Mutating a minibinder against FsC-acetyl coenzyme A-N(2)-transacetylase

The target is FsC-acetyl coenzyme A-N(2)-transacetylase from Aspergillus fumigatus.

Target sequence: MTIKAQPTLHTARLELVPLGHEHREFTMKLDMDPEVMKMVAFGRPFTEDEAIQVHTWLMNCATSVPGFGTWVGFAEGEFVGWWVLAPVPTTENPKSFRTDRTEYGFRVSPKFWGQGYAKEGAREMVRYAFEELGLAEVIGETMTINMASRAVMAGCGLTHVETFFNKYDTPPPGIEEGEVRYSITREEWLRMQKPSMTRSRWFPAFASWLPRLLLSRLWSYIFQGRRLAAGAASP

Starting binder sequence: MGWMDRLLQKMAGKANRVESLVDDPEATDEELEEAVAVFLDAYDNLSDMEQDLVEPFLNKVKRSVARRL

Folding the sequences together gives this model.
Amino acid sequence: MTIKAQPTLHTARLELVPLGHEHREFTMKLDMDPEVMKMVAFGRPFTEDEAIQVHTWLMNCATSVPGFGTWVGFAEGEFVGWWVLAPVPTTENPKSFRTDRTEYGFRVSPKFWGQGYAKEGAREMVRYAFEELGLAEVIGETMTINMASRAVMAGCGLTHVETFFNKYDTPPPGIEEGEVRYSITREEWLRMQKPSMTRSRWFPAFASWLPRLLLSRLWSYIFQGRRLAAGAASP
Amino acid sequence: MGWMDRLLQKMAGKANRVESLVDDPEATDEELEEAVAVFLDAYDNLSDMEQDLVEPFLNKVKRSVARRL
Repeated sequence: MTIKAQPTLHTARLELVPLGHEHREFTMKLDMDPEVMKMVAFGRPFTEDEAIQVHTWLMNCATSVPGFGTWVGFAEGEFVGWWVLAPVPTTENPKSFRTDRTEYGFRVSPKFWGQGYAKEGAREMVRYAFEELGLAEVIGETMTINMASRAVMAGCGLTHVETFFNKYDTPPPGIEEGEVRYSITREEWLRMQKPSMTRSRWFPAFASWLPRLLLSRLWSYIFQGRRLAAGAASP
Repeated sequence: MGWMDRLLQKMAGKANRVESLVDDPEATDEELEEAVAVFLDAYDNLSDMEQDLVEPFLNKVKRSVARRL
């Protein structure tokens, strides 16, 4: 069986490099930060022992399914956060992993919140999953109240498919509202990449009625909403 | 992570159950044995990478049982 190595990936602002042992202090710093962790896992910082094992798990994603793994993002040489394409256990055997589906995840340093980095990295993870790995589906899960994480998922084209409730021994604050699963299939993603031919035919005929000034005014509401969502979408 | 977080919660909760029974002077050996078996059954069903992730909770179970003995 051929093992596919993680490539280094690039976005407009991020260099996304494969997670290595040398990055452990970066991941542990995020996992032990109370502001970062308040809506994940236990709703508290991980202990040092927990954070070490989570770093090991993030490393091991790279050997679980070819091409999966964790990337560390740098902006002009500064650590920004990490993004993962994690294995998903099969229904039939919890010790084996699906090869057609991944769960993505991320954490971004508080210094870089509110600047669109989470979504920028997440969009590249989704592109890589579909274009380079040929996966059938990408999923994400978060607490219902985690509006920043939900905005990142929606901004990548994932849509809400389930709300569910679990009981936890160490419930994070707000878990009583449940958790949400978001999903996008490869077919759905590919359709988003191509302009509609029906839209093209309709638009020229319809647009001849609207003055350019009116279209410009409507356009500001669309872009203003996008800018506001990007500024509010903070991990 | 969604399922990683749920796995951490599940195994921590089972380990906490063992610890609480060890510390309860009225808990029976049968209750403790059942809680340990529940933890170990769940642990044995995990992949190697999942077992590595939850090792701190296995260590808590071991320390708790050692205190009772």

Every structure and every change in binding described here is a prediction, not a measurement.

How does mutating the binder's glutamine 9 to leucine alter the way it recognises the target? Predicted recognition is about the same, so the starting design remains the parent sequence. Gln9, in helix 1, hydrogen bonds to the target's backbone at Ala41 and Thr170. Leucine cannot, but it stays against Phe42 and Tyr168 and adds nonpolar contact with Ala41 and Pro172, which may compensate.

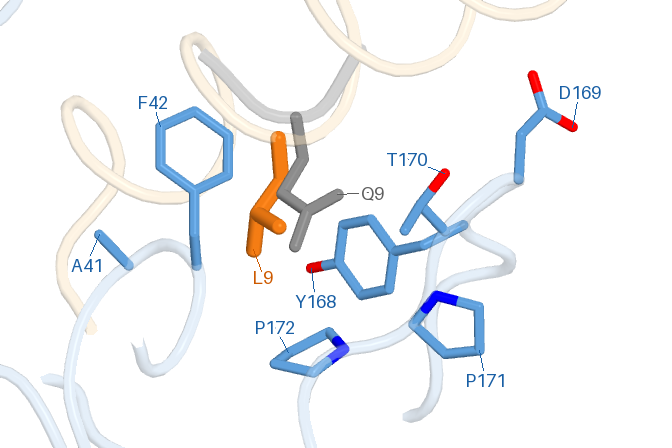
Glutamine 9 to leucine, with the old side chain gray, the new one orange, and target residues including Ala41, Phe42 and Tyr168 blue. The close-ups each come from a single predicted structure, whose polar contacts are dashed; the description keeps to bonds found in a majority of the models.

Would a candidate with methionine 1 to isoleucine and arginine 6 to tyrosine bind more weakly than the parent sequence, or more strongly? More weakly, by prediction, and it is set aside. Ile1 keeps its contacts with the target's Trp57 and Val84. In helix 1, Tyr6 loses arginine's salt bridge to the target's Glu141 and trades Phe164 for Asn166. Either mutation could be responsible.

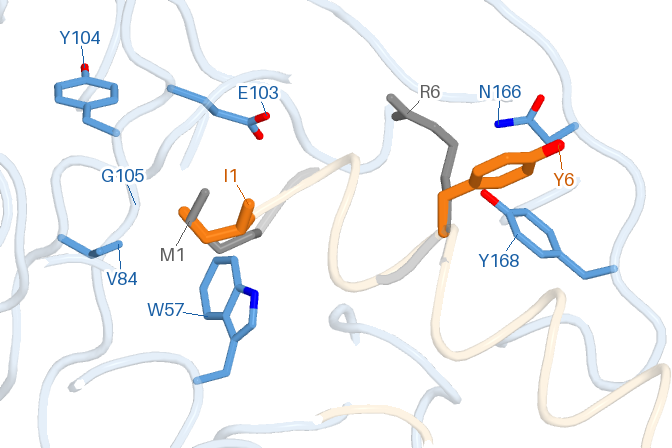
Methionine 1 to isoleucine and arginine 6 to tyrosine, with the target's Trp57, Val84, Asn166 and Tyr168.

What would you expect from methionine 49 to glutamine? Expect roughly unchanged binding, so the parent sequence stays. Met49, in helix 3, nestles among the target's Trp57, Asn60, Cys61, Pro87 and Phe97, while the more polar glutamine keeps only Asn60. The contacts do not explain why this costs so little.

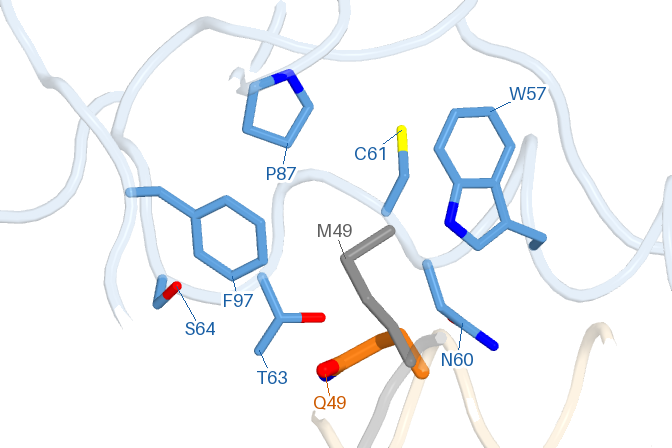
Methionine 49 to glutamine, with the target's Trp57, Asn60 and Phe97.

Does tryptophan 3 to arginine help, hurt or make no difference? It helps predicted binding, and this candidate becomes the parent sequence. Trp3, early in helix 1, lies against the target's Trp57, Pro87 and Pro89. Arginine keeps Pro89 and hydrogen bonds to Glu103 through its backbone. Meanwhile the binder's Met1 moves to the target's Ala41 and Tyr168, and the binder's Asp5 gains a salt bridge to Arg107. Removing the bulky indole may let this end of the helix settle better.

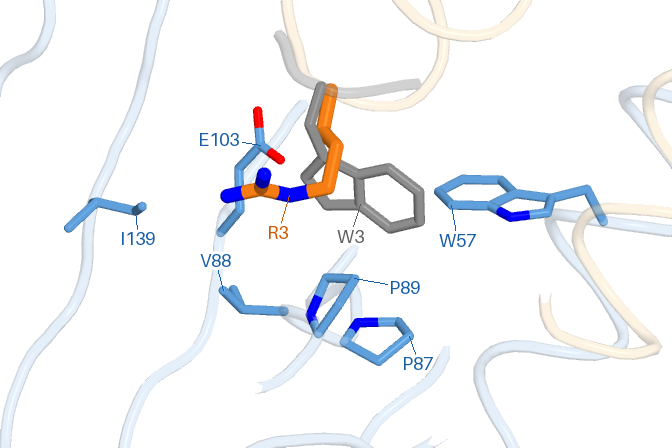
Tryptophan 3 to arginine, with the target's Trp57, Pro87, Pro89 and Glu103.

How do alanine 12 to valine and leucine 46 to isoleucine alter recognition? It is essentially unchanged in the model, and neither is kept. Val12 meets the target's Phe42 as alanine does. Loop residue 46 bonds to the target's Lys95 through its backbone, which either side chain allows.

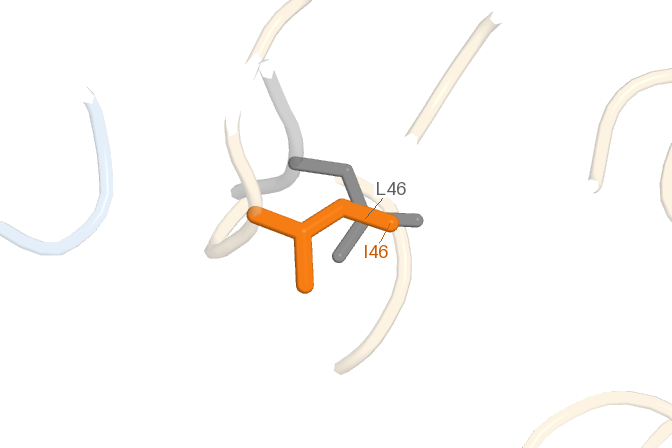
Leucine 46 to isoleucine in the binder.

Would the leucine 53 to tyrosine candidate bind more weakly or more strongly? Probably neither: the predictions are roughly equal, and leucine stays. Both side chains reach from helix 3 to the target's Val54 and Trp57. Tyrosine adds Gln53, but contacts lost by the binder's Met4, Pro56 and Phe57 may offset that.

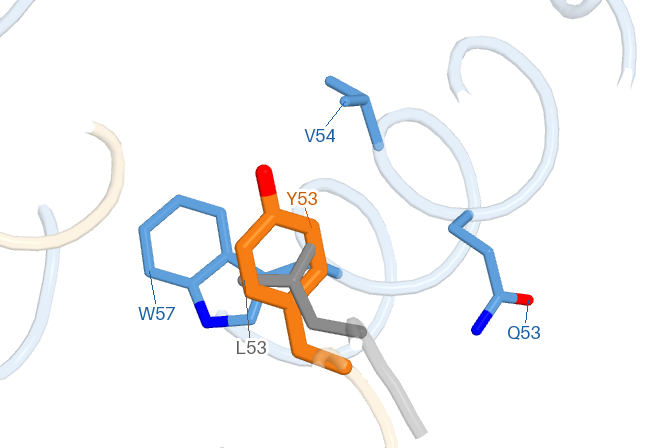
Leucine 53 to tyrosine, with the target's Gln53, Val54 and Trp57.

What would you expect if aspartate 5 to tyrosine and leucine 8 to isoleucine were applied to helix 1? Expect much the same binding, with neither carried forward. Tyr5 replaces the salt bridge to the target's Arg107 with a hydrogen bond and reaches Val40 and Phe46. Ile8 keeps the target's Phe42 but loses Phe46, so gains and losses may cancel.

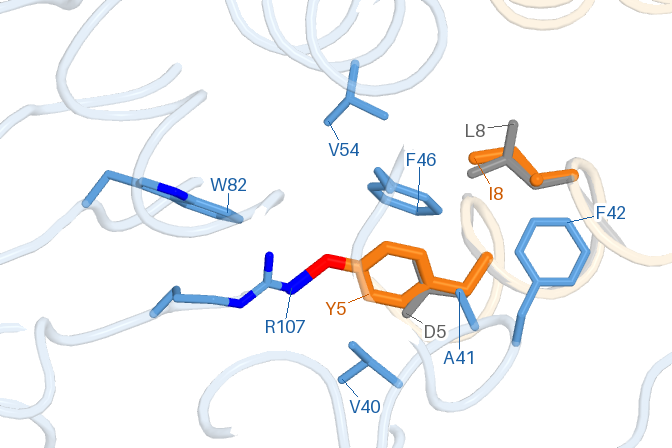
Aspartate 5 to tyrosine and leucine 8 to isoleucine, with the target's Phe42, Phe46 and Arg107.

How would you rate leucine 8 to asparagine, alanine 12 to leucine and aspartate 52 to leucine? Together they hurt predicted binding badly and are dropped. Asn8 loses the target's Phe46, Leu12 stays on Phe42, and residue 52 only grazes the target either way. A polar amide beside those aromatic rings is a plausible cause, though no mutation is isolated.

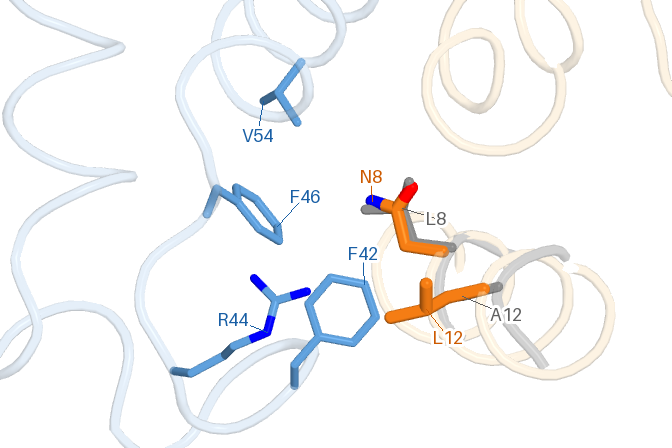
Leucine 8 to asparagine and alanine 12 to leucine, with the target's Phe42 and Phe46.

How do asparagine 45 to glutamine and glutamine 51 to aspartate alter recognition? Predicted recognition worsens sharply, and the parent sequence stands. Residue 45, in helix 2, only brushes the target's Pro94 and Lys95, and residue 51, in helix 3, loses a faint contact with Lys95. Such marginal contacts do not explain so large an effect.

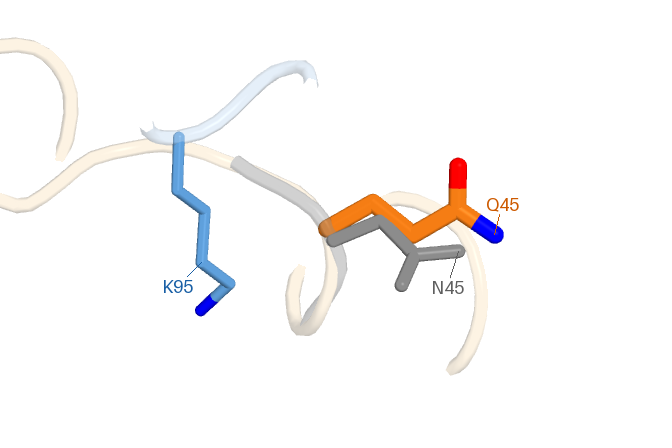
Asparagine 45 to glutamine, with the target's Lys95.

Would arginine 6 to lysine make binding weaker or stronger? Weaker, the model suggests, so arginine stays. In this parent sequence, Arg6 forms salt bridges with the target's Glu141 and Glu179 and rests against Phe164 and Tyr168. Lysine retains only Glu141 and Tyr168, which suggests that positive charge alone does not make a good fit here.

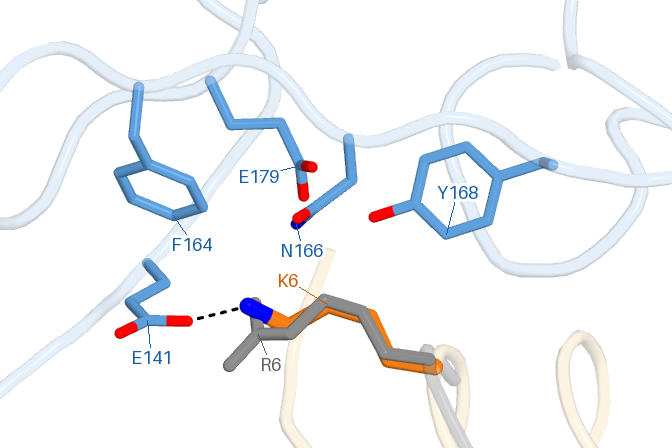
Arginine 6 to lysine, with the target's Glu141, Phe164, Tyr168 and Glu179.

What would you expect from aspartate 5 to tryptophan with leucine 53 to phenylalanine? Expect weaker binding; the pair is not kept. Trp5 spreads across the target's Val40, Ala41, Phe46 and Val54, and presses on Arg107 without the polar bond that aspartate or tyrosine makes. Phe53 sits much as the tolerated tyrosine does, so crowding at position 5 is the likelier cause, though unproven.

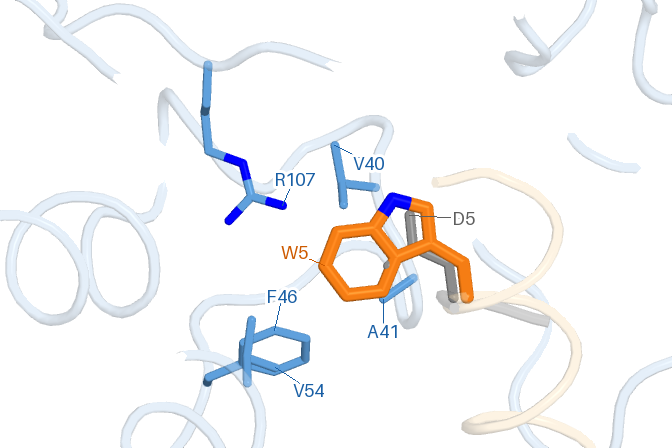
Aspartate 5 to tryptophan, with the target's Val40, Phe46 and Arg107.

Are arginine 3 to tyrosine, aspartate 44 to asparagine and phenylalanine 57 to methionine helpful, harmful or neutral together? Neutral, as computed, and none is retained. Tyr3 and Asn44 preserve their backbone bonds to the target's Glu103 and Lys95, while Met57 loses steady contact with the target. Position 3 therefore seems not to require a positive charge.

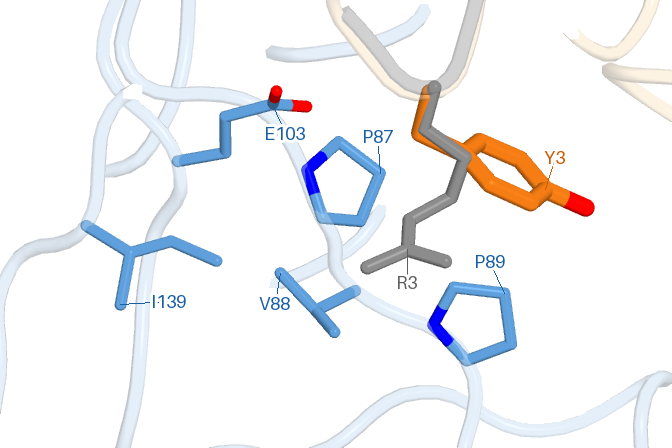
Arginine 3 to tyrosine, with the target's Pro89 and Glu103.

How do asparagine 45 to alanine and phenylalanine 57 to tyrosine alter recognition? Predicted recognition improves, and both enter the parent sequence. In helix 3, Tyr57 gives up the target's Phe42 but stays against Glu50 and now hydrogen bonds to it, as a hydroxyl readily does with a carboxylate. That bond may explain the gain, although Ala45, still at the edge of the interface, could contribute.

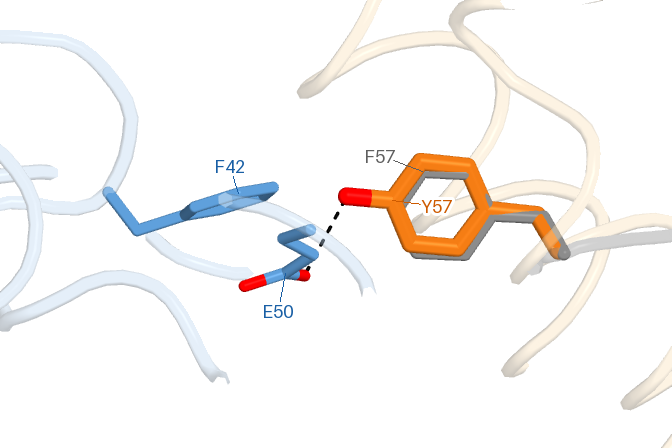
Phenylalanine 57 to tyrosine, with the target's Phe42 and Glu50.

Would a candidate with arginine 6 to valine and leucine 8 to isoleucine bind more weakly or more strongly? About equally, by prediction, so the parent sequence holds. Ile8 touches the target's Phe42 and Phe46, while Val6 keeps only Tyr168. Arginine's salt bridges thus appear dispensable here, and the contacts leave unexplained why valine is tolerated when lysine is not.

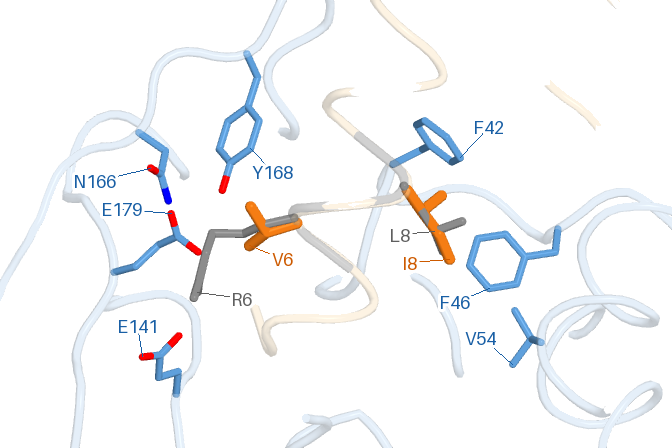
Arginine 6 to valine and leucine 8 to isoleucine, with the target's Phe42, Phe46, Glu141 and Tyr168.

What would you expect from alanine 12 to tyrosine, serine 47 to aspartate and methionine 49 to tyrosine? Expect weaker binding, and all are left behind. Tyr12 adds contact with the target's Thr170, but Asp47 has less contact with Lys95 than serine does. Tyr49 keeps the target's Asn60 and bonds to Thr63, leaving methionine's other partners. Glutamine loses those same partners harmlessly, so that loss alone is an unlikely explanation.

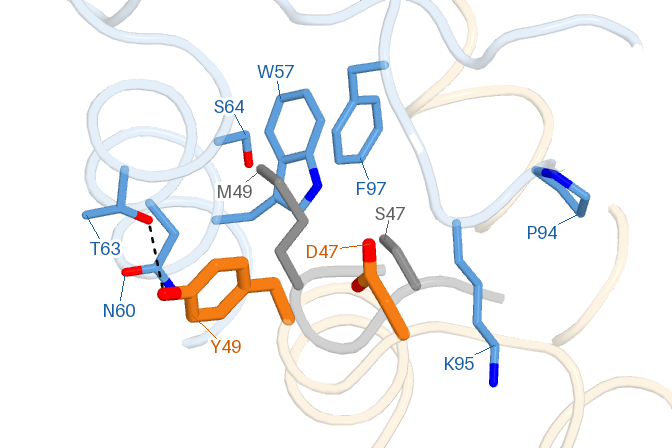
Methionine 49 to tyrosine and serine 47 to aspartate, with the target's Asn60, Thr63, Lys95 and Phe97.

How would you rate leucine 8 to valine? It is neutral for predicted binding, and leucine stays. Valine still reaches the target's Phe42 and Phe46, suggesting that nonpolar character matters more here than exact shape.

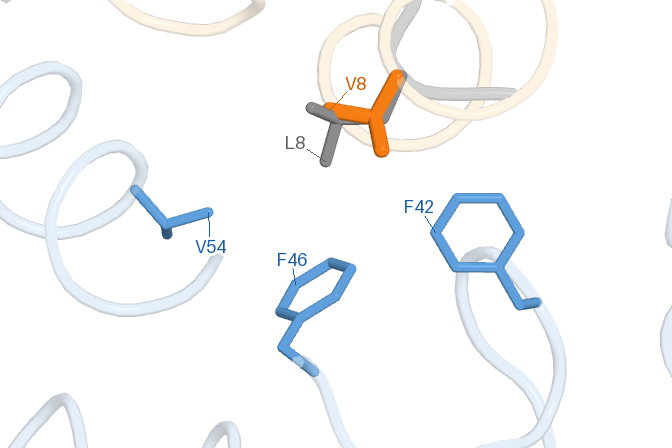
Leucine 8 to valine, with the target's Phe42, Phe46 and Val54.

How do aspartate 5 to glycine, aspartate 44 to glutamate and glutamate 55 to leucine alter recognition? It improves slightly in the model, and all are kept. Gly5 surrenders the salt bridge to the target's Arg107, Glu44 maintains the backbone bond to Lys95, and Leu55 settles against Gln53, which glutamate scarcely reaches. That closer contact may help, but no single mutation can be credited.

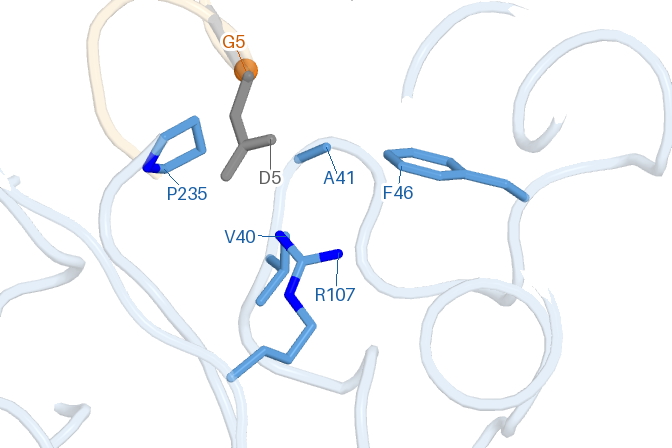
Aspartate 5 to glycine, with the target's Ala41 and Arg107.

Which candidate is best overall? This last one, which is predicted to bind far better than the start. It carries Arg3, Gly5, Glu44, Ala45, Leu55 and Tyr57.

Final binder sequence: MGRMGRLLQKMAGKANRVESLVDDPEATDEELEEAVAVFLDAYEALSDMEQDLVLPYLNKVKRSVARRL

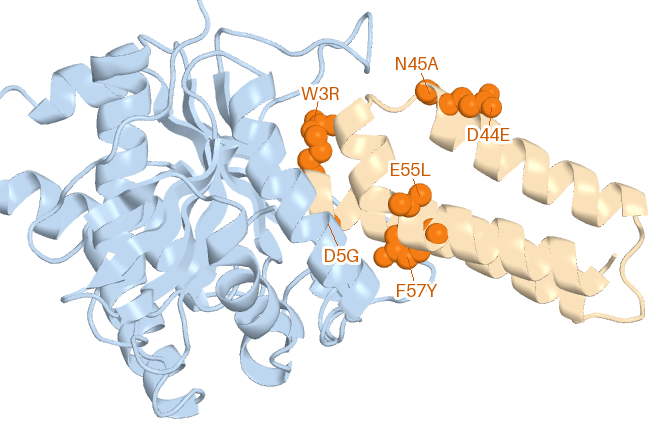
The final complex, with the target pale blue, the binder pale orange and the side chains that differ from the start as orange spheres.

What does this target want from a binder? Along helix 1, the predictions favor an aliphatic side chain at position 8 against the target's Phe42 and Phe46, and arginine over tryptophan at position 3, where tyrosine also appears acceptable. Position 6, facing the target's Glu141 and Tyr168, does better with arginine than lysine, although valine is tolerated in one pairing. Position 9 accepts glutamine or leucine, position 12 alanine or valine, and position 5 appears to need no side chain.

Along helix 3, the predictions favor leucine or tyrosine at position 53 against the target's Val54 and Trp57. Tyr57 bonded to the target's Glu50 and Leu55 beside its Gln53 both belong to favored combinations. Met49 makes broad contact, yet glutamine serves about as well, and positions 44 and 46 hold the target's Lys95 through their backbones.

The predictions most strongly disfavor the binder combinations of Asn8 with Leu12 and Leu52, and Gln45 with Asp51. They also weigh against Ile1 with Tyr6, Trp5 with Phe53, and Tyr12 with Asp47 and Tyr49. Avoid assuming that a larger side chain, or one that touches more of the target, will improve predicted binding.